The target is the flagellar protein FliT from Pseudoalteromonas.

Target sequence: MVDIDGLFVKLDDATKAIEQEEYGKAQEGIVAISELLHAIEQHQWVEHQEKMVRFEQAFRTLLTQVAQAKEQTKDQLGTFRRNTGKLKAYRANL

Starting antibody Fv, with heavy chain (HC) and light chain (LC) each numbered sequentially: VH: EVQLVQSGGGLVQPGRSLRLSCTASGFTDKDDYISWVRQAPGKGLEWVGFIFSKPRGGTTEYAASVKGRFTISRDDSKSIAYLQMNSLKTEDTAVYYCTRSDLVIAYWGQGTLVTVSS VL: DVVMTQSPLSLPVTPGEPASISCRSSQSLLDSNDVTSTDWYLQKPGQSPQLLIYLTVARASGVPDRFSGSGSGTDFTLKISRVEAEDVGVYYCMQLIQLPRLTFGPGTKVDIK

Folding the sequences together gives this model.
């Protein structure tokens, strides 16, 4: 059974990583979140539906920020290249 | 590979009912949203409603223009979503698209024409 | 409810020249700042909409690199660096502002002059 409050903690950590320009850490957080999202059981979704909708909205914002950073920051391209493979794998599974 | 194939549609008189189907194939994740979007002749895209996947509670929501007349349902064992349209009006004449989206990507069916005319 | 606008609504173009389409959310009417991304669709004549850009900047599979997206907040742009004849159609921006509701812009019709 997935820890729903733990999802929000991971989201917050990944968001802070982006704010600190630690994009590799943010990408690792995205992969971890994706794995947990796939493991959520139906009864958890029903019990926490409003919370989960807010989480998915916030998670889409996080994905957008990472995608924009890849486009906008050529100086940080090395870090993105190392970690974009994980993001692309996640998106291919969505 | 990934496909949404629609069926149903046609010409019906006002006040009658019609059911559209949307069959999904090639998807590996069942935790998504299925939405219906329509396009009246010569007009833009209009959201009709959605249904959550059953792991997400299976909740539905509808645009005000169709609420109370249209019902969205799904049969996940067959990977089919349905749009039941009751009390059809001439204003409901449109091409109806099903779309399936996750957090990131939306896929569209080929569209099904519904014409409501005397 | 959030209203999306697009500018221009009609865009006659000459092949080989650049084109730019703007999309704006009416978040000021809703006093919301949660609009942070948009998707772009092209509907070619007689076809269903097809995804071009998602997450504001990411090209969908098979989309040529002459298409690019940008923006943040409430203002988003689709650019075509060199328009081809096959690019004619109606371009829609779309946002998932209140998941899972879809909100579409009115469309921008791109035609060859």
């Amino acid at each position: 059974m997935v820890d729903i409050d733990g999802l929000f903690v991971k989201l917050d950590d990944a968001t802070k990583a982006i704010e600190q320009e630690e994009y590799g850490k943010a990408q690792e957080g995205i992969v971890a979140i994706s794995e947990l999202l796939h493991a959520i059981e139906q009864h958890q979704w029903v019990e926490h539906q409003e919370k989960m909708v807010r989480f998915e909205q916030a998670f889409r914002t996080l994905l957008t920020q990472v995608a924009q950073a890849k486009e906008q920051t050529k100086d940080q391209l090395g870090t993105f290249r190392r970690n974009t493979g994980k993001l692309k794998a996640y998106r291919a599974n969505l | 590979e990934v496909q949404l194939v629609q069926s149903g549609g046609g010409l019906v008189q006002p006040g009658r009912s019609l059911r559209l189907s949307c069959t999904a194939s090639g998807f590996t994740d069942k935790d998504d949203y299925i939405s219906w979007v329509r396009q009246a002749p010569g007009k833009g895209l209009e959201w009709v409603g959605f249904i959550f996947s059953k792991p997400r509670g299976g909740t539905t929501e509808y645009a005000a223009s169709v609420k109370g007349r249209f019902t969205i349902s799904r049969d996940d064992s067959k990977s089919i979503a349905y749009l039941q349209m009751n009390s059809l009006k001439t204003e409901d004449t449109a091409v109806y698209y099903c779309t399936r989206s996750d957090l990131v990507i939306a896929y569209w069916g080929q569209g099904t024409l519904v014409t409501v005319s005397s | 409810d959030v209203v999306m606008t697009q500018s221009p609504l009609s865009l006659p173009v000459t092949p080989g020249e650049p084109a730019s389409i703007s999309c704006r959310s009416s978040q000021s009417l809703l006093d919301s700042n949660d609009v942070t991304s948009t998707d772009w669709y092209l509907q070619k004549p007689g076809q269903s909409p097809q995804l071009l850009i998602y997450l504001t900047v990411a090209r969908a599979s098979g989309v040529p690199d002459r298409f690019s997206g940008s923006g943040s907040g409430t203002d988003f742009t689709l650019k075509i660096s060199r328009v081809e004849a096959e690019d004619v159609g109606v371009y829609y921006c779309m946002q998932l502002i209140q998941l899972p509701r879809l909100t579409f812009g009115p469309g921008t019709k791109v035609d060859i002059k």

All structures and binding outcomes here are predictions from modelled interfaces, not measurements.

## HC Y33F

HC Y33F makes the modelled interaction much weaker than in the starting design, which serves as the template until a variant improves on it. In CDR-H1, Y33 hydrogen bonds to target E56. Phenylalanine keeps the ring but lacks the hydroxyl, and the variant cannot be placed reliably on the target. So small a chemical change suggests that the hydroxyl matters, probably as a partner for the glutamate. Y33 stays.

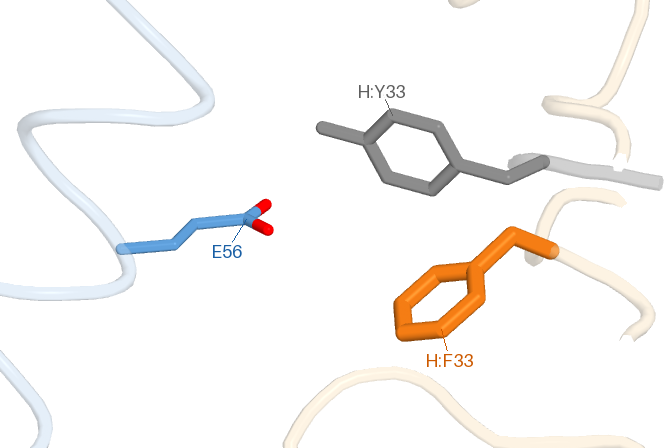
HC Y33F beside target E56, with the old side chain in gray, the new one in orange and the target's residues in blue. Throughout, dashed lines are the polar contacts of just the one model drawn; a bond that most other predictions lack is treated as absent in the text.

## HC L103T

With HC L103T, predicted affinity is far lower. This CDR-H3 leucine rests against target E56 and F59, while its backbone hydrogen bonds to target R60. No dependable binding arrangement emerges with threonine. Being shorter, more polar and branched near the backbone, it probably cannot supply the same nonpolar surface. The template keeps leucine.

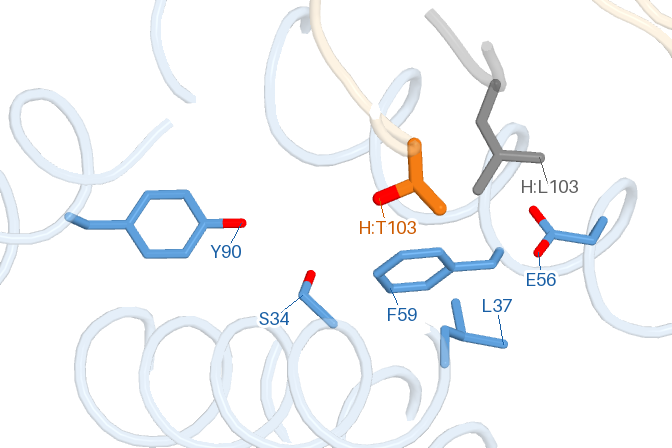
HC L103T with target S34, L37, E56, F59 and Y90.

## HC D31N

The modelled interaction gets stronger with HC D31N. The CDR-H1 aspartate only grazes target H38, and asparagine brushes both L37 and H38. Elsewhere, LC L96 gains a backbone hydrogen bond to target Q57. The edit removes a negative charge while preserving size and polarity, which may suit a spot beside a hydrophobic leucine, though such light contacts do not establish the cause. This variant becomes the template.

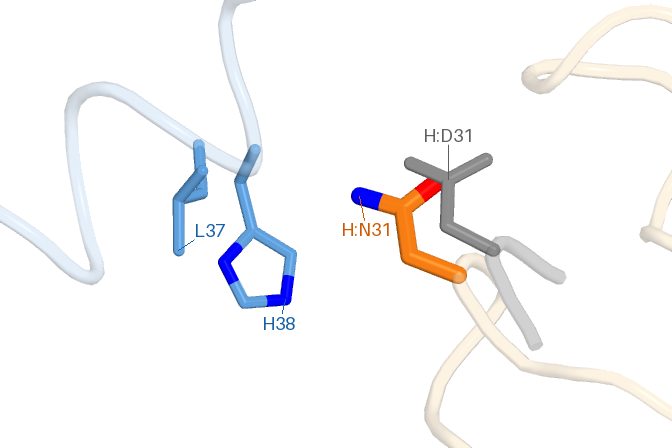
HC D31N near target L37 and H38.

## LC V35K

LC V35K leaves predicted affinity about the same. Valine in CDR-L1 makes only glancing contact with target T61, whereas lysine lies against it and forms a backbone hydrogen bond. That bond does not require a lysine side chain, and the new charge finds no acidic partner, which may be why closer contact brings no clear benefit. The edit is not carried forward.

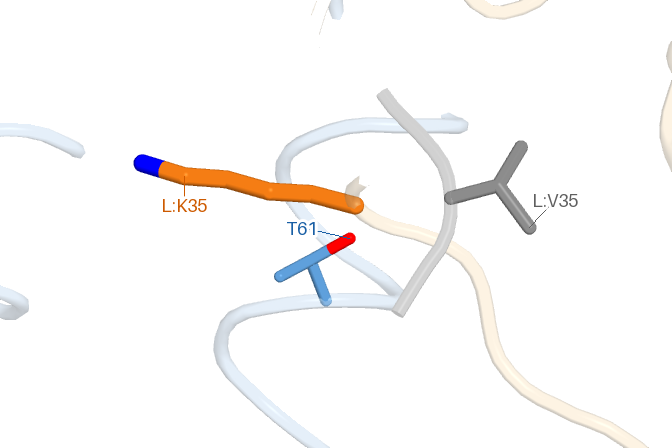
LC V35K next to target T61.

## HC R56M

Predicted affinity is much lower for HC R56M. The CDR-H2 arginine does two jobs, lying against target W45 and forming a salt bridge with target E56. Methionine is long and flexible enough that it might cover a tryptophan, but it has no charge to offer the glutamate. The variant has no reliable modelled position on the target, plausibly because the salt bridge is needed to hold this loop. R56 remains.

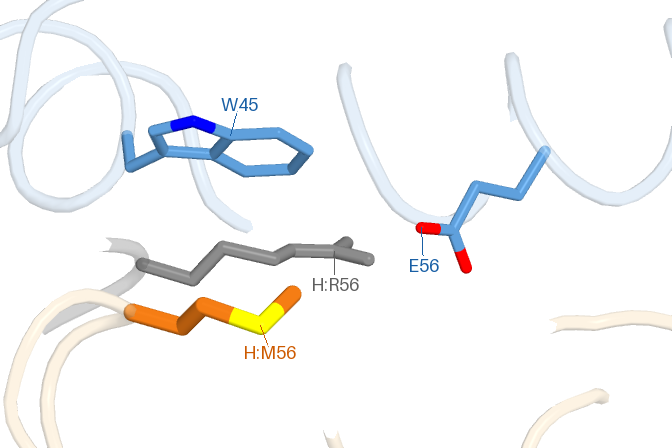
HC R56M with target W45 and E56.

## LC V57P

LC V57P greatly weakens the modelled interaction. Valine in CDR-L2 sits against target A67, Q68 and E71, along the face of a helix. With proline, it is uncertain how the antibody would bind. Proline is also small and nonpolar, but it restricts the backbone and removes an amide hydrogen, so it may distort the loop that presents this contact. Valine is retained.

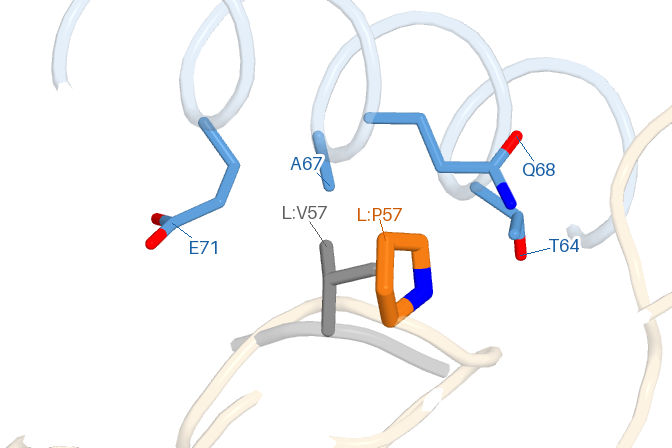
LC V57P laid onto the template's pose, with target T64, A67, Q68 and E71.

## LC L55Y

For LC L55Y, the modelled interaction is far weaker. The CDR-L2 leucine nestles against target R60, L63 and T64. Tyrosine keeps those contacts and adds a hydrogen bond to the backbone of target Y90, which HC D102 now also touches. However, the antibody shifts on the target. The likely reading is that the larger ring fits only by displacing the wider interface, at a cost the new contacts do not repay. The template is unchanged.

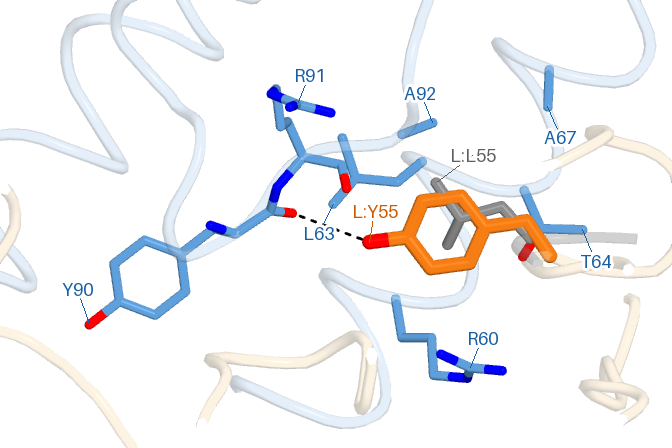
LC L55Y among target R60, L63, T64, A67, Y90, R91 and A92.

## HC N31I

HC N31I lowers predicted affinity. Where asparagine lightly touches target L37 and H38, isoleucine presses more firmly on H38, so the contacts alone do not explain the decline. Asparagine has now outperformed both a charged and a hydrophobic residue here, suggesting that a small, neutral, polar side chain suits this part of CDR-H1. N31 stays in the template.

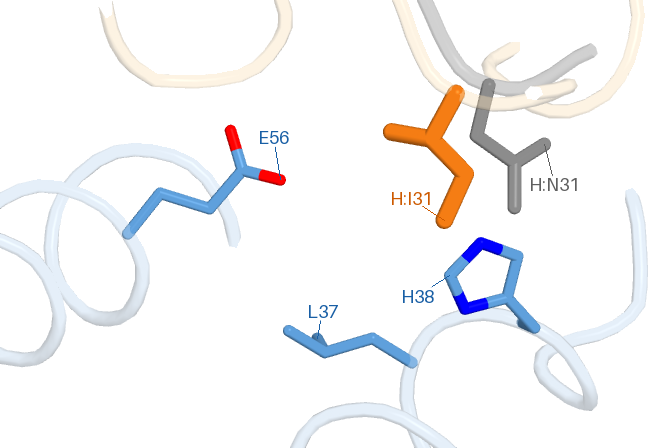
HC N31I with target L37, H38 and E56.

## HC D29T

Predicted affinity is essentially unchanged by HC D29T. Aspartate in CDR-H1 just reaches target H38, and threonine instead makes an equally faint contact with target A92. Neither is closely engaged, which fits a peripheral position where removing a charge matters little. The template keeps D29.

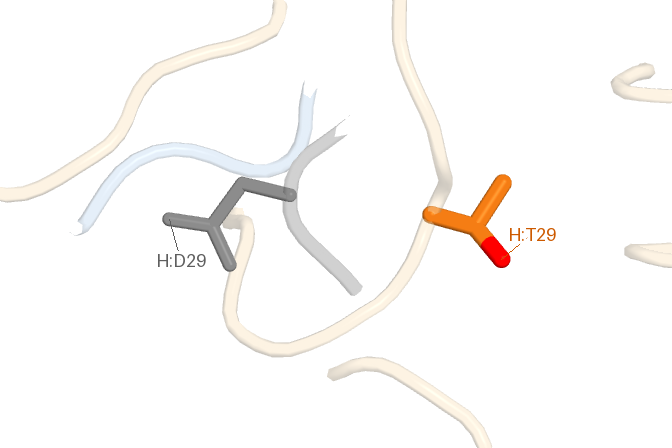
HC D29T, with the old binder laid onto the new pose and no target residue close enough to be drawn.

## LC L55I

With LC L55I, the modelled interaction gets much weaker. Isoleucine still meets target R60 but loses the leucine's contacts with L63 and T64, and the backbone hydrogen bond from LC L96 to target Q57 disappears. The two side chains have the same size and similar hydrophobicity, but isoleucine branches closer to the backbone. Together with the tyrosine result, this points to a site that selects for leucine's particular shape. Leucine is kept.

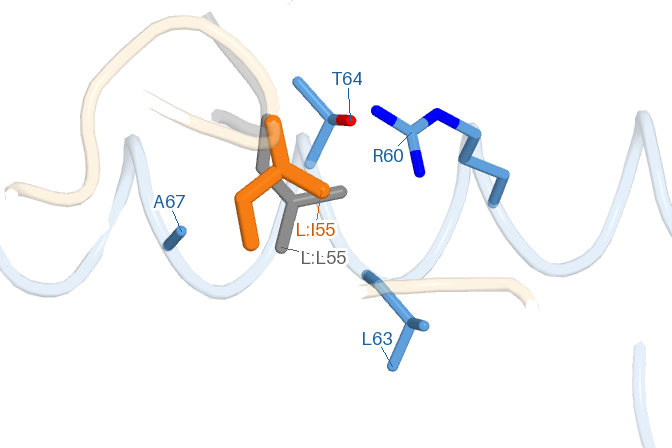
LC L55I against target R60, L63, T64 and A67.

## HC R56W

HC R56W gives far lower predicted affinity. Tryptophan might in principle stack on target W45, where arginine lies, but it cannot replace the salt bridge to target E56, and its rigid rings need more room. As with methionine, the model finds no convincing way to seat the antibody. Nonpolar surface alone appears insufficient here, and the edit is dropped.

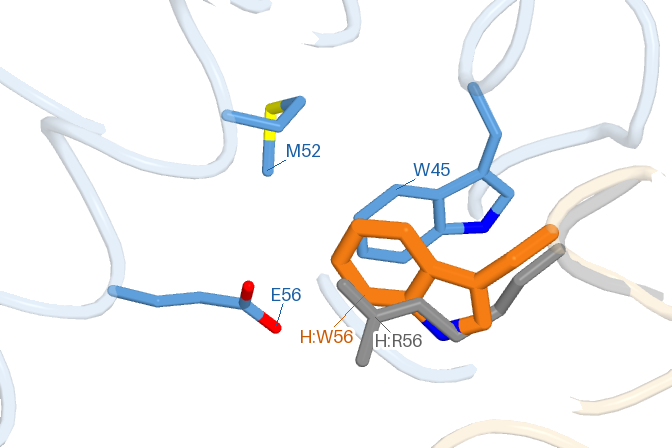
HC R56W laid onto the template's pose, with target W45, M52 and E56.

## LC D39N

The modelled interaction is much weaker after LC D39N. This CDR-L1 aspartate forms a salt bridge with target R60, while asparagine holds no lasting contact with the target. The antibody shifts: LC S37 loses its hydrogen bond to R60 and its contact with T64, and HC L103 comes away from target E56. A new backbone hydrogen bond from HC D102 to R60 does not compensate.

Since the two side chains are nearly the same shape, the charge probably holds R60 in place for the surrounding contacts. The same substitution that helps at HC position 31 is costly where the aspartate has a charged partner. D39 stays.

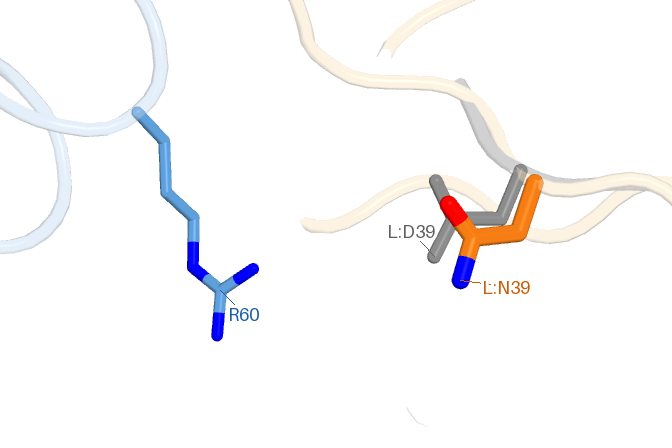
LC D39N beside target R60.

## HC P55L

Predicted affinity is higher with HC P55L. Proline in CDR-H2 only skims target Q42 and W45, and leucine settles against both. Its longer nonpolar side chain probably fills space beside the tryptophan that proline leaves open, right next to HC R56. The backbone hydrogen bond from LC L96 to target Q57 is lost, so that bond is apparently dispensable. The template now carries HC D31N + P55L.

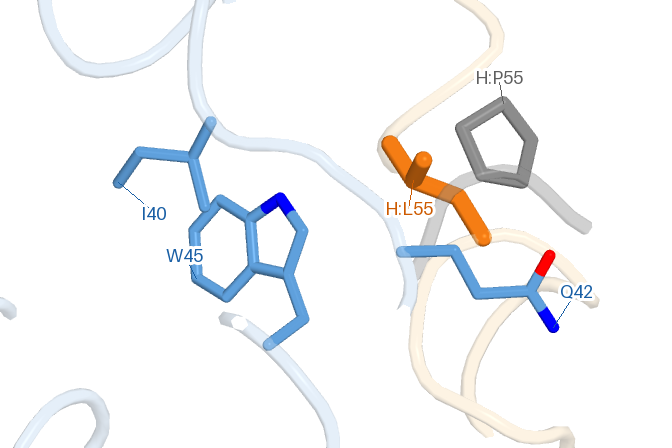
HC P55L with target I40, Q42 and W45.

## LC L96I

LC L96I makes no appreciable difference to the modelled interaction. In CDR-L3, both leucine and isoleucine rest against target R60. This position seems to need only a nonpolar surface beside the arginine, and it tolerates the change in branching that LC position 55 does not. The template retains L96.

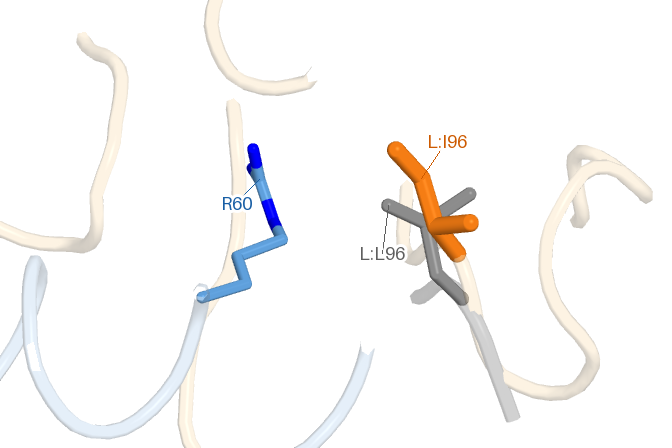
LC L96I next to target R60.

## LC L99Y

LC L99Y strengthens the modelled interaction. In the template, this CDR-L3 leucine contacts target E56. Tyrosine spreads across V53, E56 and Q57 and hydrogen bonds to E56, its ring offering a broad surface and its hydroxyl a suitable partner for the carboxylate.

Other contacts appear too: HC F52 meets target V53, LC L55 reaches target A67, and HC D29 hydrogen bonds to target H38. The gain may therefore reflect better seating overall as well as the local fit. The edit joins the template, giving HC D31N + HC P55L + LC L99Y.

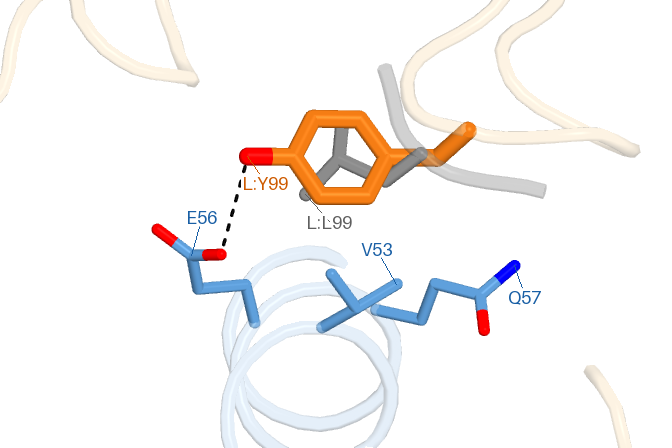
LC L99Y with target V53, E56 and Q57.

## HC D29Y

With HC D29Y, predicted affinity stays about level. The aspartate's newly formed hydrogen bond to target H38 is lost, and tyrosine finds no stable contact of its own. Elsewhere, HC V104 gains a backbone hydrogen bond to target R60. That could offset the loss, but the similar result with threonine suggests that position 29 simply contributes little. The edit is not adopted.

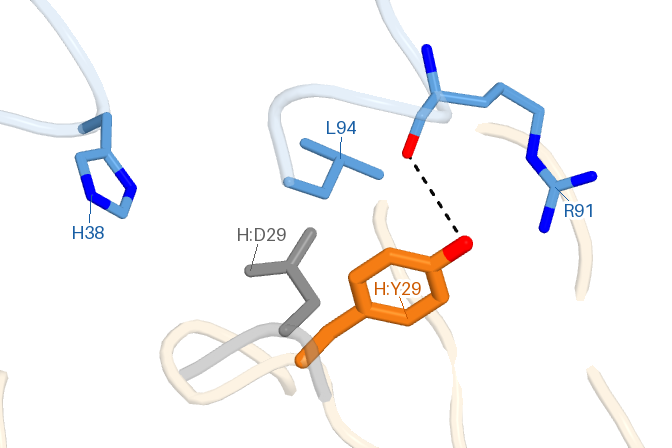
HC D29Y with target H38, R91 and L94.

## LC Y99Q

The modelled interaction gets weaker with LC Y99Q. Glutamine only brushes target V53, E56 and Q57, and it does not keep the tyrosine's hydrogen bond to E56. Packing also falls away between HC F52 and target V53, HC T59 and target Q49, and HC L103 and target R60. Polarity alone is apparently not enough, and the ring probably both fills the site and positions the hydroxyl. Y99 remains.

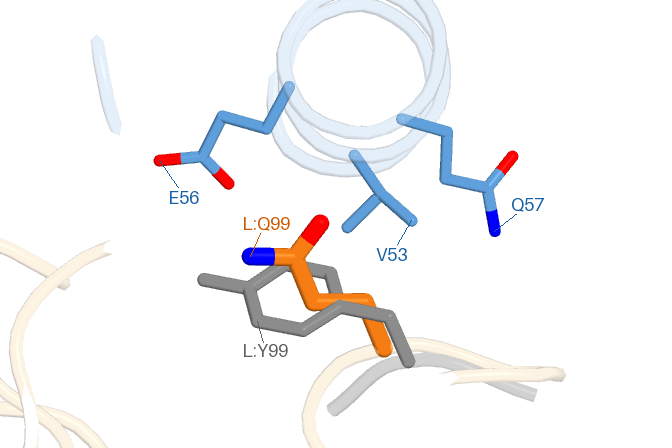
LC Y99Q, with the old binder laid onto the new pose, beside target V53, E56 and Q57.

## HC R56N

HC R56N sharply lowers predicted affinity. In this template, arginine makes a backbone hydrogen bond to target Q49 in addition to covering W45 and pairing with E56. Asparagine is polar but short and uncharged, and the variant yields no trustworthy bound structure. Methionine, tryptophan and asparagine all lack arginine's combination of reach and positive charge, which is the likeliest common explanation. Arginine is kept.

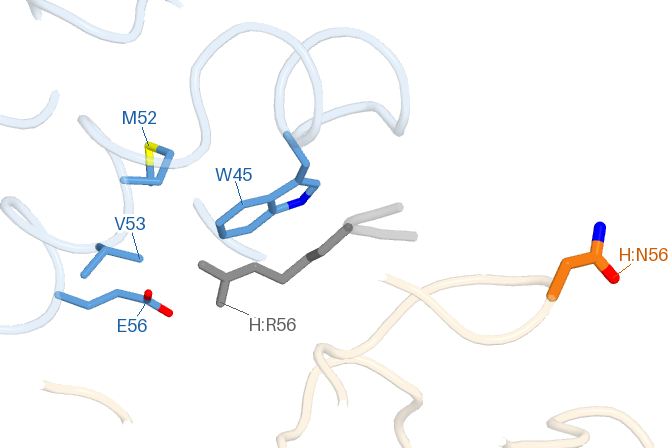
HC R56N laid onto the template's pose, with target W45, M52, V53 and E56.

## The resulting design

The best design overall is HC D31N + HC P55L + LC L99Y. Its predicted affinity is far higher than that of the starting design, and its interface is modelled with confidence.

Final sequence: VH: EVQLVQSGGGLVQPGRSLRLSCTASGFTDKNDYISWVRQAPGKGLEWVGFIFSKLRGGTTEYAASVKGRFTISRDDSKSIAYLQMNSLKTEDTAVYYCTRSDLVIAYWGQGTLVTVSS VL: DVVMTQSPLSLPVTPGEPASISCRSSQSLLDSNDVTSTDWYLQKPGQSPQLLIYLTVARASGVPDRFSGSGSGTDFTLKISRVEAEDVGVYYCMQLIQYPRLTFGPGTKVDIK

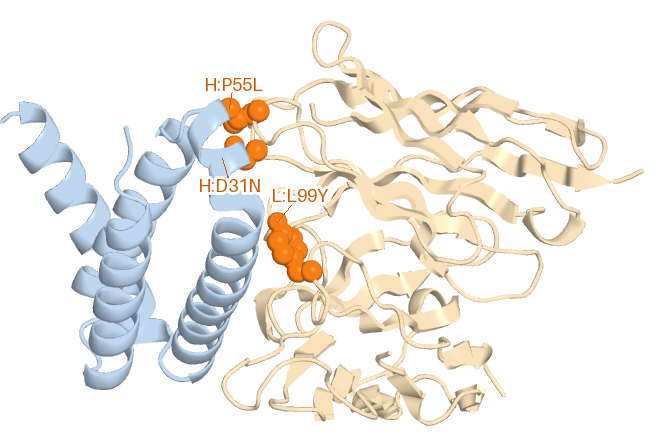
The whole final complex, with the target in pale blue, the binder in pale orange and the side chains that differ from the start as orange spheres.

## What FliT wants from a binder

The predictions favor a binder that gives target E56 and R60 each an oppositely charged partner, HC R56 and LC D39 respectively. Around E56 they also favor tyrosine at LC 99, whose ring covers target V53 and Q57, and at HC 33, although the starting hydrogen bond from Y33 is not evident in the final model.

Around these charges, the preference is for well-fitted nonpolar side chains: leucine at HC 55 against target Q42 and W45, leucine at HC 103 against E56 and R60, leucine at LC 55 against R60, L63, T64 and A67, and valine at LC 57 against A67, Q68 and E71. At HC 31, which touches target W45 in the final model, neutral, polar asparagine is preferred. HC 29, LC 35 and LC 96 tolerate the substitutions tried without predicted gain.

The predictions argue against neutralizing either salt bridge, removing the hydroxyl at HC 33, putting a small polar residue at HC 103, enlarging or rebranching LC L55, and placing proline at LC 57. They favor added contact where it fills space while leaving the established interface in place.